Client: The target is mitochondrial m-AAA protease-interacting protein 1 from Ditrysia, possibly just one domain of it. The binder is a 91-residue minibinder.

Target sequence: MTKIDFSVLRSVWDPSFTEKDFKFGTKQAISRVTQVISDGKYEQLNGLLTKPARLSLLRELERNWNNRHRALLALKHEDIQISSPRKVYFIRIADKKFCDVDMSFLALKWVPINAVDSLIFTEILARFHREYTPHCIPEWTIAYFKITRFEVLRR

Starting binder: SNDESKRYLKEANKLLYRAYRVVQPELQEPVEEIARRVRGMNPKELREAVSKLLDIIEKVKKSDMSDEKKVEAFRLLASIIVLLQRVLDRS

The predicted pose of the binder on its target:
């Protein structure tokens, strides 16, 4: 499963890789993206997501998310209760090689809305993409980002 | 209306038994207790059940369950809470 694939990544491609550091970094990335959305500072998505993923996200926000709901999307690191690798892909195209990791993030937070505490459930699916071709900069970029669940529950 | 609330509670009952099979043993009894009663709960009891389910979610987060089982349990419990809250909103 993903444990075996991460072991292969570490053994064959990237001796410095650990699942712990990877999961921590992906939680920070999700927190950052959701904070940027909440603040409306969309230019700060550049460099966090690939261009196709950024454009897809912006289109989704424009079509389906009003400003009030966008403001509720911000997630701190501690709001993300569960981060789970779903699938690992090893991709070779000509002389380049890439690793993609699909991640699920499940978050809970309490937020006052009109002076009443509300519980917000958020689920995000994201794909993290890194080029492992020799001499490439070692960075993970979000190649897919989707808010698959957003529920606001009054107390 | 009343038929929709019954449908929501029937679905919540189904999801509660699925959650029972996923959670670690220490959490099974609280989940099953709610499952046995949910279809007959009044609004006060439904609010108490939501509170208990939130406690169960916190225990799942802190548990030794695998990440895969935590995700499955979390999704089920959140779906159950949504269904119960829909019934409460209609009452």
């Amino acid at each position: 499963m993903t444990k075996i694939d991460f072991s292969v990544l570490r053994s064959v491609w990237d001796p410095s890789f650990t699942e712990k550091d990877f999961k921590f970094g992906t939680k920070q990335a999700i927190s950052r993206v959701t904070q940027v959305i909440s603040d409306g500072k969309y230019e700060q998505l550049n460099g966090l997501l690939t261009k196709p993923a950024r454009l897809s996200l912006l289109r989704e926000l424009e079509r389906n998310w009003n400003n009030r709901h966008r403001a509720l999307l911000a997630l701190k690191h501690e709001d993300i209760q569960i981060s789970s690798p779903r699938k690992v892909y090893f991709i070779r195209i000509a002389d380049k090689k890439f690793c993609d990791v699909d991640m699920s993030f499940l978050a809970l937070k309490w937020v006052p809305i009109n002076a009443v505490d509300s519980l917000i459930f958020t689920e995000i699916l994201a794909r993290f993409h890194r080029e492992y071709t020799p001499h490439c900069i070692p960075e993970w970029t979000i190649a897919y980002f989707k808010i698959t669940r957003f529920e606001v529950l009054r107390r | 209306s009343n038929d929709e609330s019954k449908r929501y509670l029937k679905e919540a009952n189904k999801l509660l038994y699925r959650a029972y099979r996923v959670v670690q043993p220490e959490l099974q009894e609280p989940v099953e207790e709610i499952a046995r009663r949910v279809r007959g709960m009044n609004p006060k009891e439904l609010r108490e059940a939501v509170s208990k389910l939130l406690d169960i979610i916190e225990k799942v987060k802190k548990s030794d369950m695998s990440d895969e089982k935590k995700v499955e349990a979390f999704r089920l419990l959140a779906s159950i809470i949504v269904l119960l809250q829909r019934v409460l909103d209609r009452s």

What is the site like?

Consultant: It is mostly a surface of strands, mixing hydrophobic and charged side chains, and binder helices 3 and 4 lie against it. Every structure here, and every gain, loss or lack of change, is a computational estimate rather than a measurement.

Client: Is binding predicted to be better with K61A, R75L and V82A?

Consultant: Yes, far better, so this candidate becomes the current lead. On helix 3, A61 gives up a hydrogen bond to target Q81. On helix 4, R75 paired with target E123 but sat near the positive R86, whereas L75 rests against target F121 and R149. A82 only grazes target E151 and L153, where valine packed. The binder shifts, bringing its S51 and L54 to target R155. Relieving repulsion may help, but no edit can be credited alone.

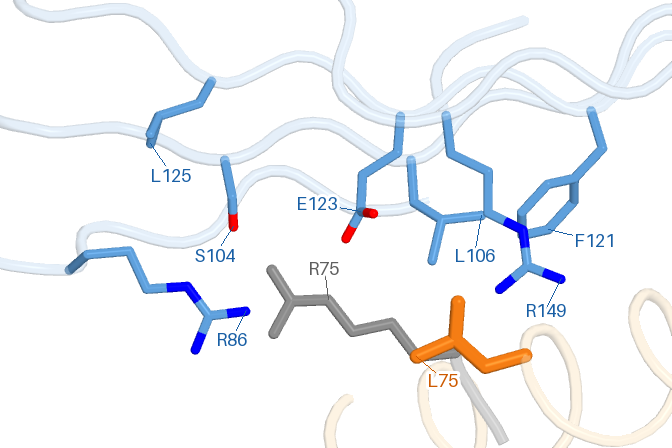
R75L near target R86, F121, E123 and R149, with the old side chain gray, the new one orange and target residues blue. Here and below, any dashes link polar atoms that lie close in one sampled model; a bond that most other predictions lack is treated as absent in the text.

Client: How should a candidate with F74W and A82P rank against the current lead?

Consultant: Far below it in predicted binding. W74 keeps phenylalanine's hydrophobic partners and adds a hydrogen bond to target Q81, while P82 meets target L153. However, the binder moves, and its S51 and L54 lose target R155. Proline may distort helix 4, or the larger ring may displace it.

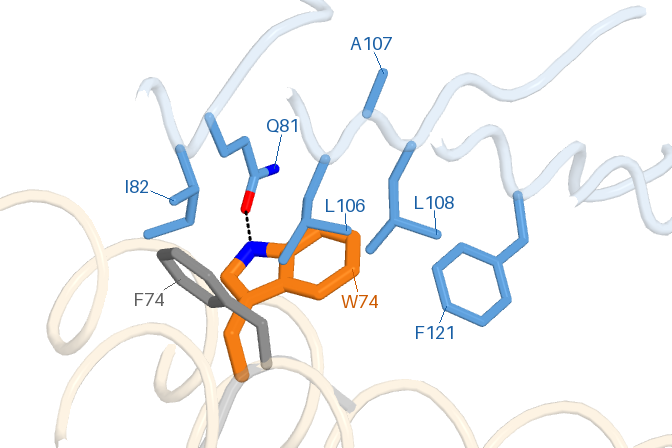
F74W among target Q81, I82, L106, L108 and F121, with the old binder superimposed on the new pose.

Client: Is predicted binding increased, decreased or unchanged by Q85E?

Consultant: Decreased. Both versions of this helix 4 residue lie against target L153 and R154 and hydrogen-bond to the R154 backbone. The contacts don't explain the loss.

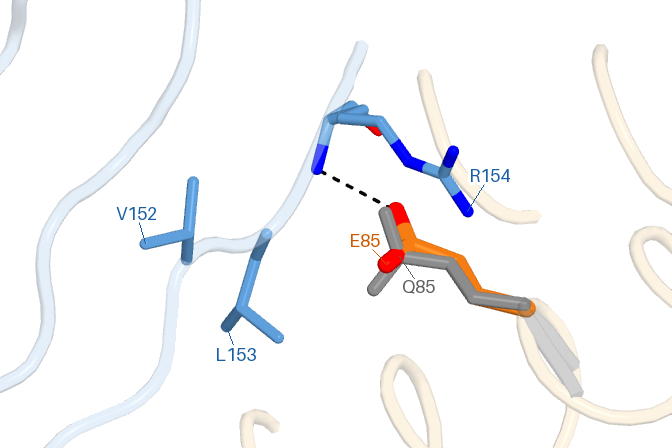
Q85E beside target V152, L153 and R154.

Client: Should I expect better binding with D55E, A61P and F74H?

Consultant: No, the prediction is far worse. E55 loses aspartate's salt bridge to target R155, and binder S51 loses its hydrogen bonds there. P61 contacts target Q81 and I82, but proline may disrupt helix 3. H74 loses target L108 and puts a more polar ring on a hydrophobic patch. Any of these could contribute.

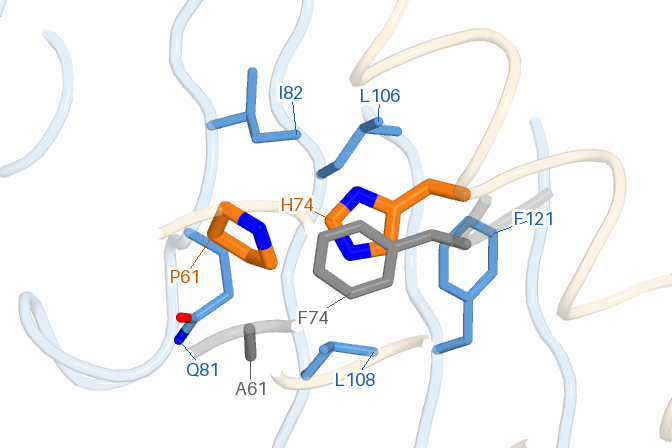
F74H and A61P with target Q81, I82, L106, L108 and F121.

Client: Where does L54V rank?

Consultant: Far below the current lead in modelled binding. From helix 3, leucine reaches target W110, L119 and R155. Valine keeps only the first two, and binder S51's hydrogen bonds to R155 disappear. The shorter, beta-branched side chain probably lacks the reach to secure this end of the site.

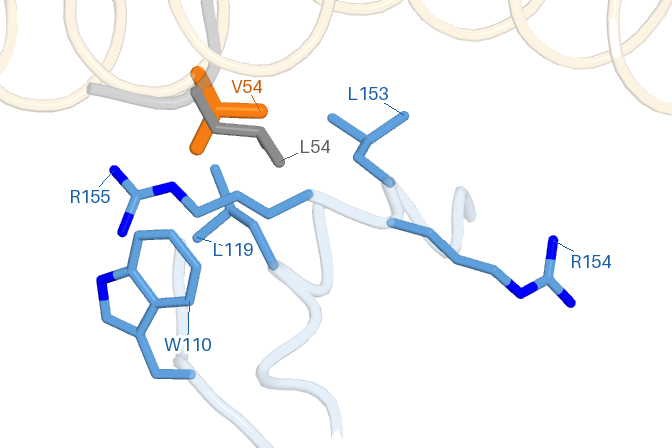
L54V near target W110, L119 and R155.

Client: How would you classify the effect of V50A, K70E and S79D?

Consultant: Predicted binding is greatly decreased. A50 loses valine's faint contact with target R154 and R155, and E70 loses lysine's packing against target I82. At binder position 79, a hydrogen bond to target R149 becomes a salt bridge. That looks attractive but doesn't rescue the combination, and the separate effects are unknown.

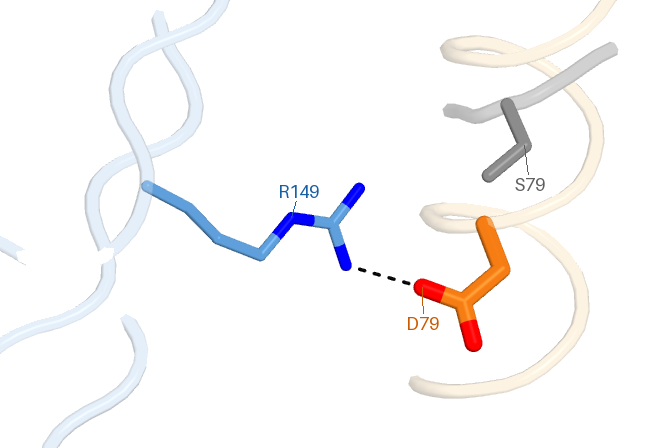
S79D beside target R149.

Client: Does S51T improve computed binding?

Consultant: No, it worsens it. This helix 3 serine makes hydrogen bonds to target R155, one through backbone, while threonine merely rests against that arginine. Its extra methyl may spoil the bonding geometry.

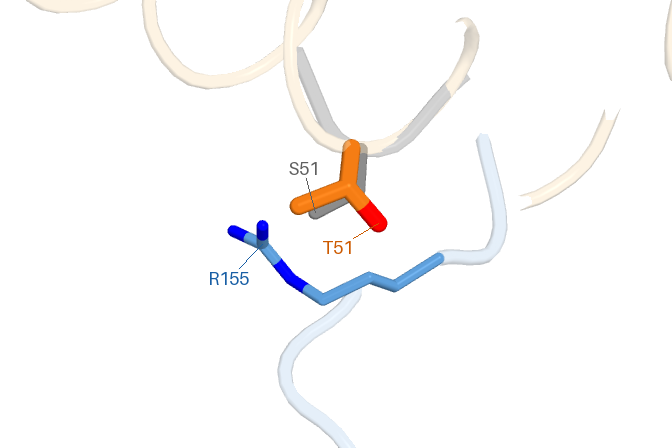
S51T beside target R155.

Client: How does a candidate with L54H and A82W rank?

Consultant: Above the current lead in predicted binding, so both edits carry forward. H54 keeps leucine's contacts with target L119 and R155, adds L153 and R154, and hydrogen-bonds to W110 and the R154 backbone. W82 settles against target L153, which alanine only brushed. Binder S51 and S79 each lose a hydrogen bond. The new contacts plausibly outweigh that, though neither edit is isolated.

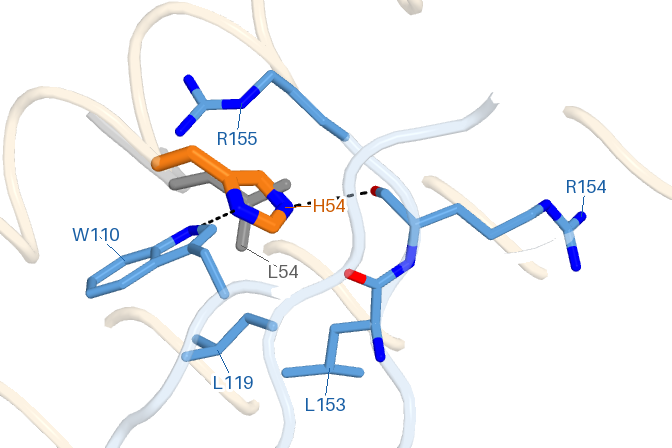
L54H among target W110, L119, L153, R154 and R155.

Client: Do A61M, L75I and A78E raise predicted binding, lower it or leave it unchanged?

Consultant: They lower it sharply, and there is no reliable pose to interpret. In the current lead, A61 grazes target Q81 and L108, while L75 and A78 sit against target F121. Putting a charged glutamate in alanine's small space could be costly, but that is an inference.

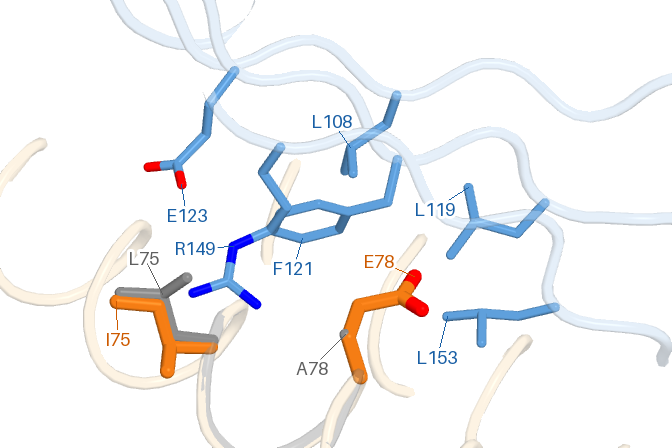
L75I and A78E near target F121, E123 and R149, with the candidate overlaid on the earlier design's pose.

Client: Is the binder expected to bind better with D67Y and I81W?

Consultant: No, far worse. On helix 4, Y67 keeps target I82, adds S84, R86 and S104, and hydrogen-bonds to E123. Binder position 81 leaves target L153 for W110, S118 and L119. The binder repositions, its V50 losing target R155 and its H54 losing target L119 and L153. The added bulk may buy local contacts at the expense of overall fit.

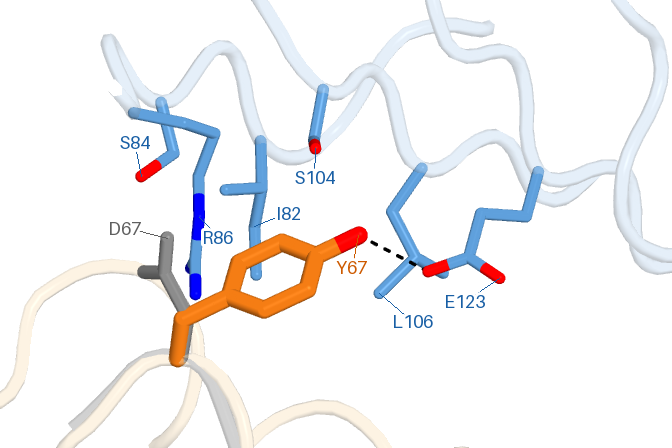
D67Y near target I82, S84, R86 and E123, with the old binder superimposed on the new pose.

Client: Where would you place I57D with V71Y?

Consultant: Below the current lead in computed binding. On helix 3, I57 lies against target W110, whereas aspartate just skims target L119. Y71 keeps valine's contacts with target I82 and L106 and adds hydrogen bonds to S104 and E123. Losing hydrophobic cover at W110, along with binder H54's hydrogen bond to it, may outweigh those additions.

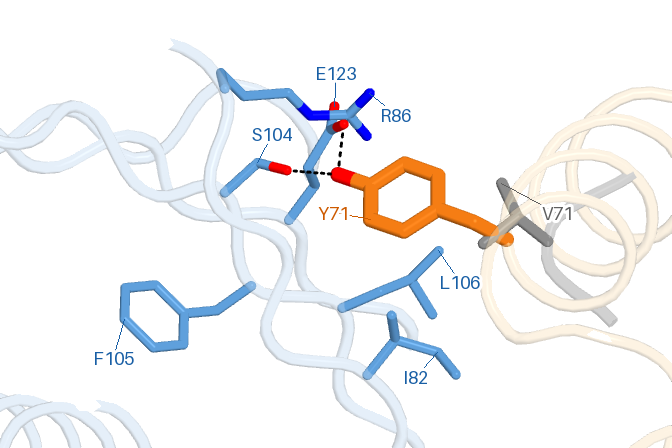
V71Y with target I82, S104, L106 and E123.

Client: How do you classify V50D?

Consultant: As a large predicted decrease in binding. Valine leans on target R155, but aspartate hardly reaches R154 or R155, and binder H54 loses its hydrogen bond to target W110. No salt bridge forms, so the edit probably sacrifices packing for a poorly placed charge.

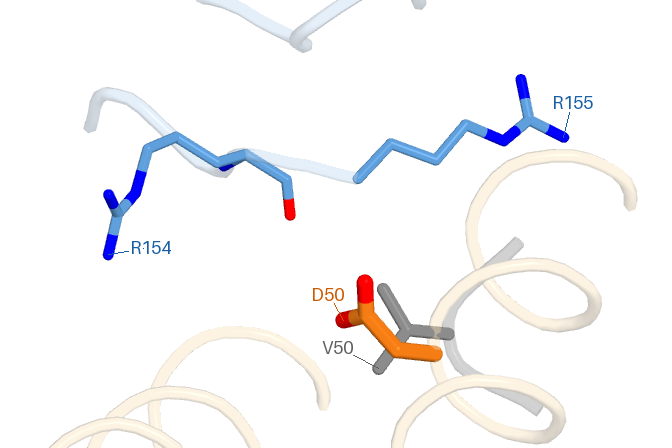
V50D beside target R154 and R155.

Client: Is modelled binding better with I57K, Q85F and D89Y?

Consultant: No, far worse. In the current lead, I57 contacts target W110, Q85 lies against target R154, and D89 forms a salt bridge with that arginine. The candidate cannot be placed with confidence, so disruption of these interactions is only a plausible explanation.

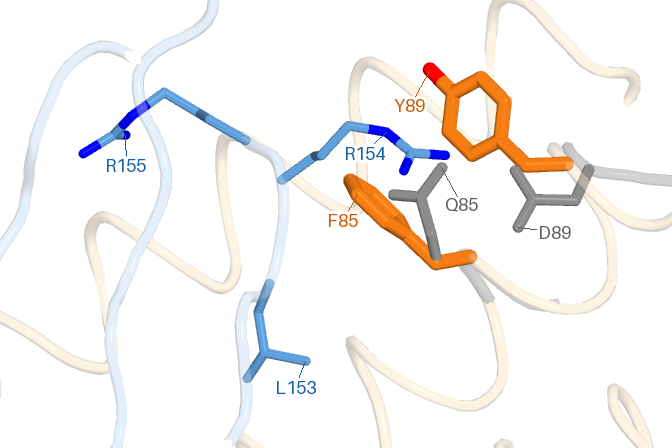
Q85F and D89Y near target L153, R154 and R155, with the candidate overlaid on the earlier design's pose.

Client: How should L75Q rank?

Consultant: Above the current lead in predicted binding, and it takes over that role. Leucine touched target F121, while glutamine hydrogen-bonds to target E123. Binder S79 regains its hydrogen bond to target R149 and binder W82 adds target E151, although binder H54 loses its bond to target W110. Glutamine may suit because it engages E123 without the original arginine's repulsion from target R86.

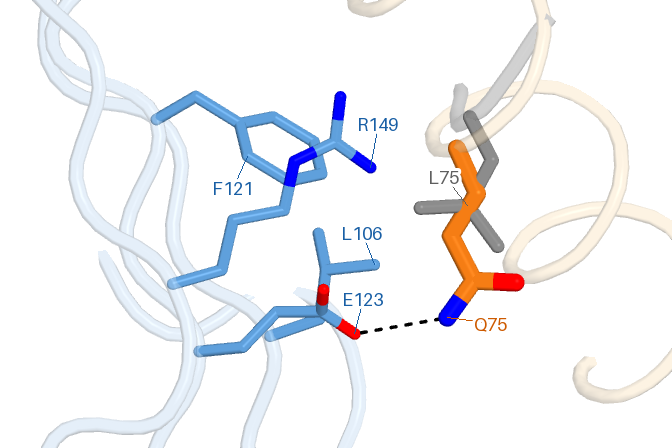
L75Q among target L106, F121, E123 and R149.

Client: Is expected binding increased, decreased or unchanged with H54Y and D89M?

Consultant: Decreased, so neither edit is kept. Y54 retains target L119 and R155 but trades L153 and R154 for W110 and S118, moving its hydrogen bond to the S118 backbone. M89 loses aspartate's salt bridge to target R154. Both edits withdraw contacts from R154, which may explain the decline.

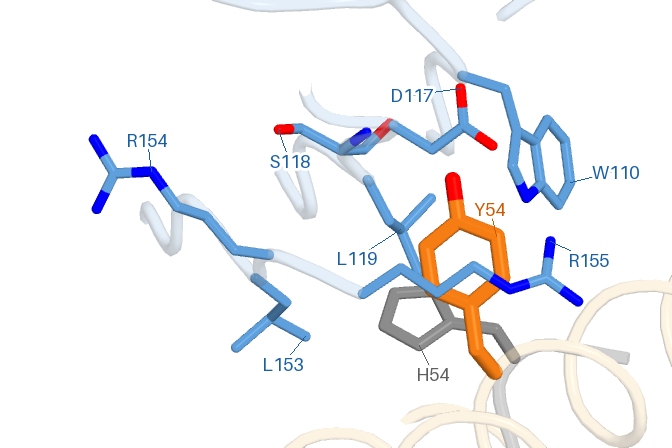
H54Y among target W110, S118, L119, R154 and R155.

Client: Which design is best overall?

Consultant: The candidate that added L75Q. Relative to the start it carries L54H, K61A, R75Q and V82W, and it is predicted to bind far better, with a confidently modelled interface.

Final binder: SNDESKRYLKEANKLLYRAYRVVQPELQEPVEEIARRVRGMNPKELREAVSKLHDIIEKVAKSDMSDEKKVEAFQLLASIIWLLQRVLDRS

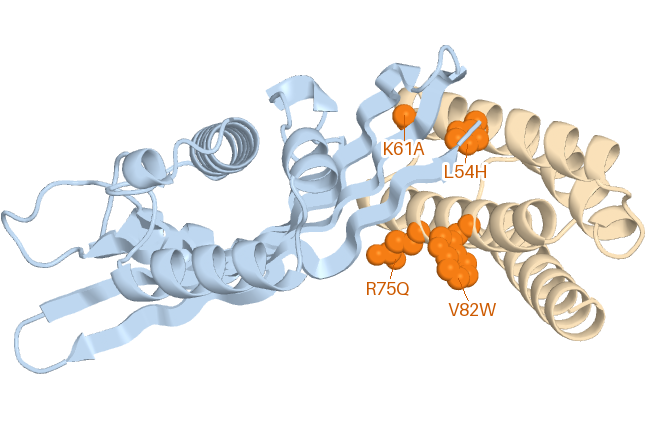
The whole final complex, with the target pale blue, the binder pale orange and side chains that differ from the start as orange spheres.

Client: What does this target want from a binder?

Consultant: The predictions favor a hydrophobic center with well-placed polar contacts around it. On binder helix 4, V71, F74 and a small A78 cover target I82, L106, L108 and F121, while binder I81 and W82 cover target L153. Neutral, polar Q75 and S79 hydrogen-bond to target E123 and R149, and binder Q85 and an acidic D89 hold target R154.

On helix 3, they favor a hydrophobic I57 against target W110 and L119, and a histidine at 54 that both packs and reaches the target's R154 backbone. Binder V50, S51, D55 and E58 surround target R155 with packing, hydrogen bonding and salt bridges.

The clearest things to avoid in the binder, judging by single edits, are acidic residues at 50 and 85 and beta-branched ones at 51 and 54. Helix prolines, charges at 57 or 78, and large aromatics at 67 and 81 are also suspect, though they appear only in combinations.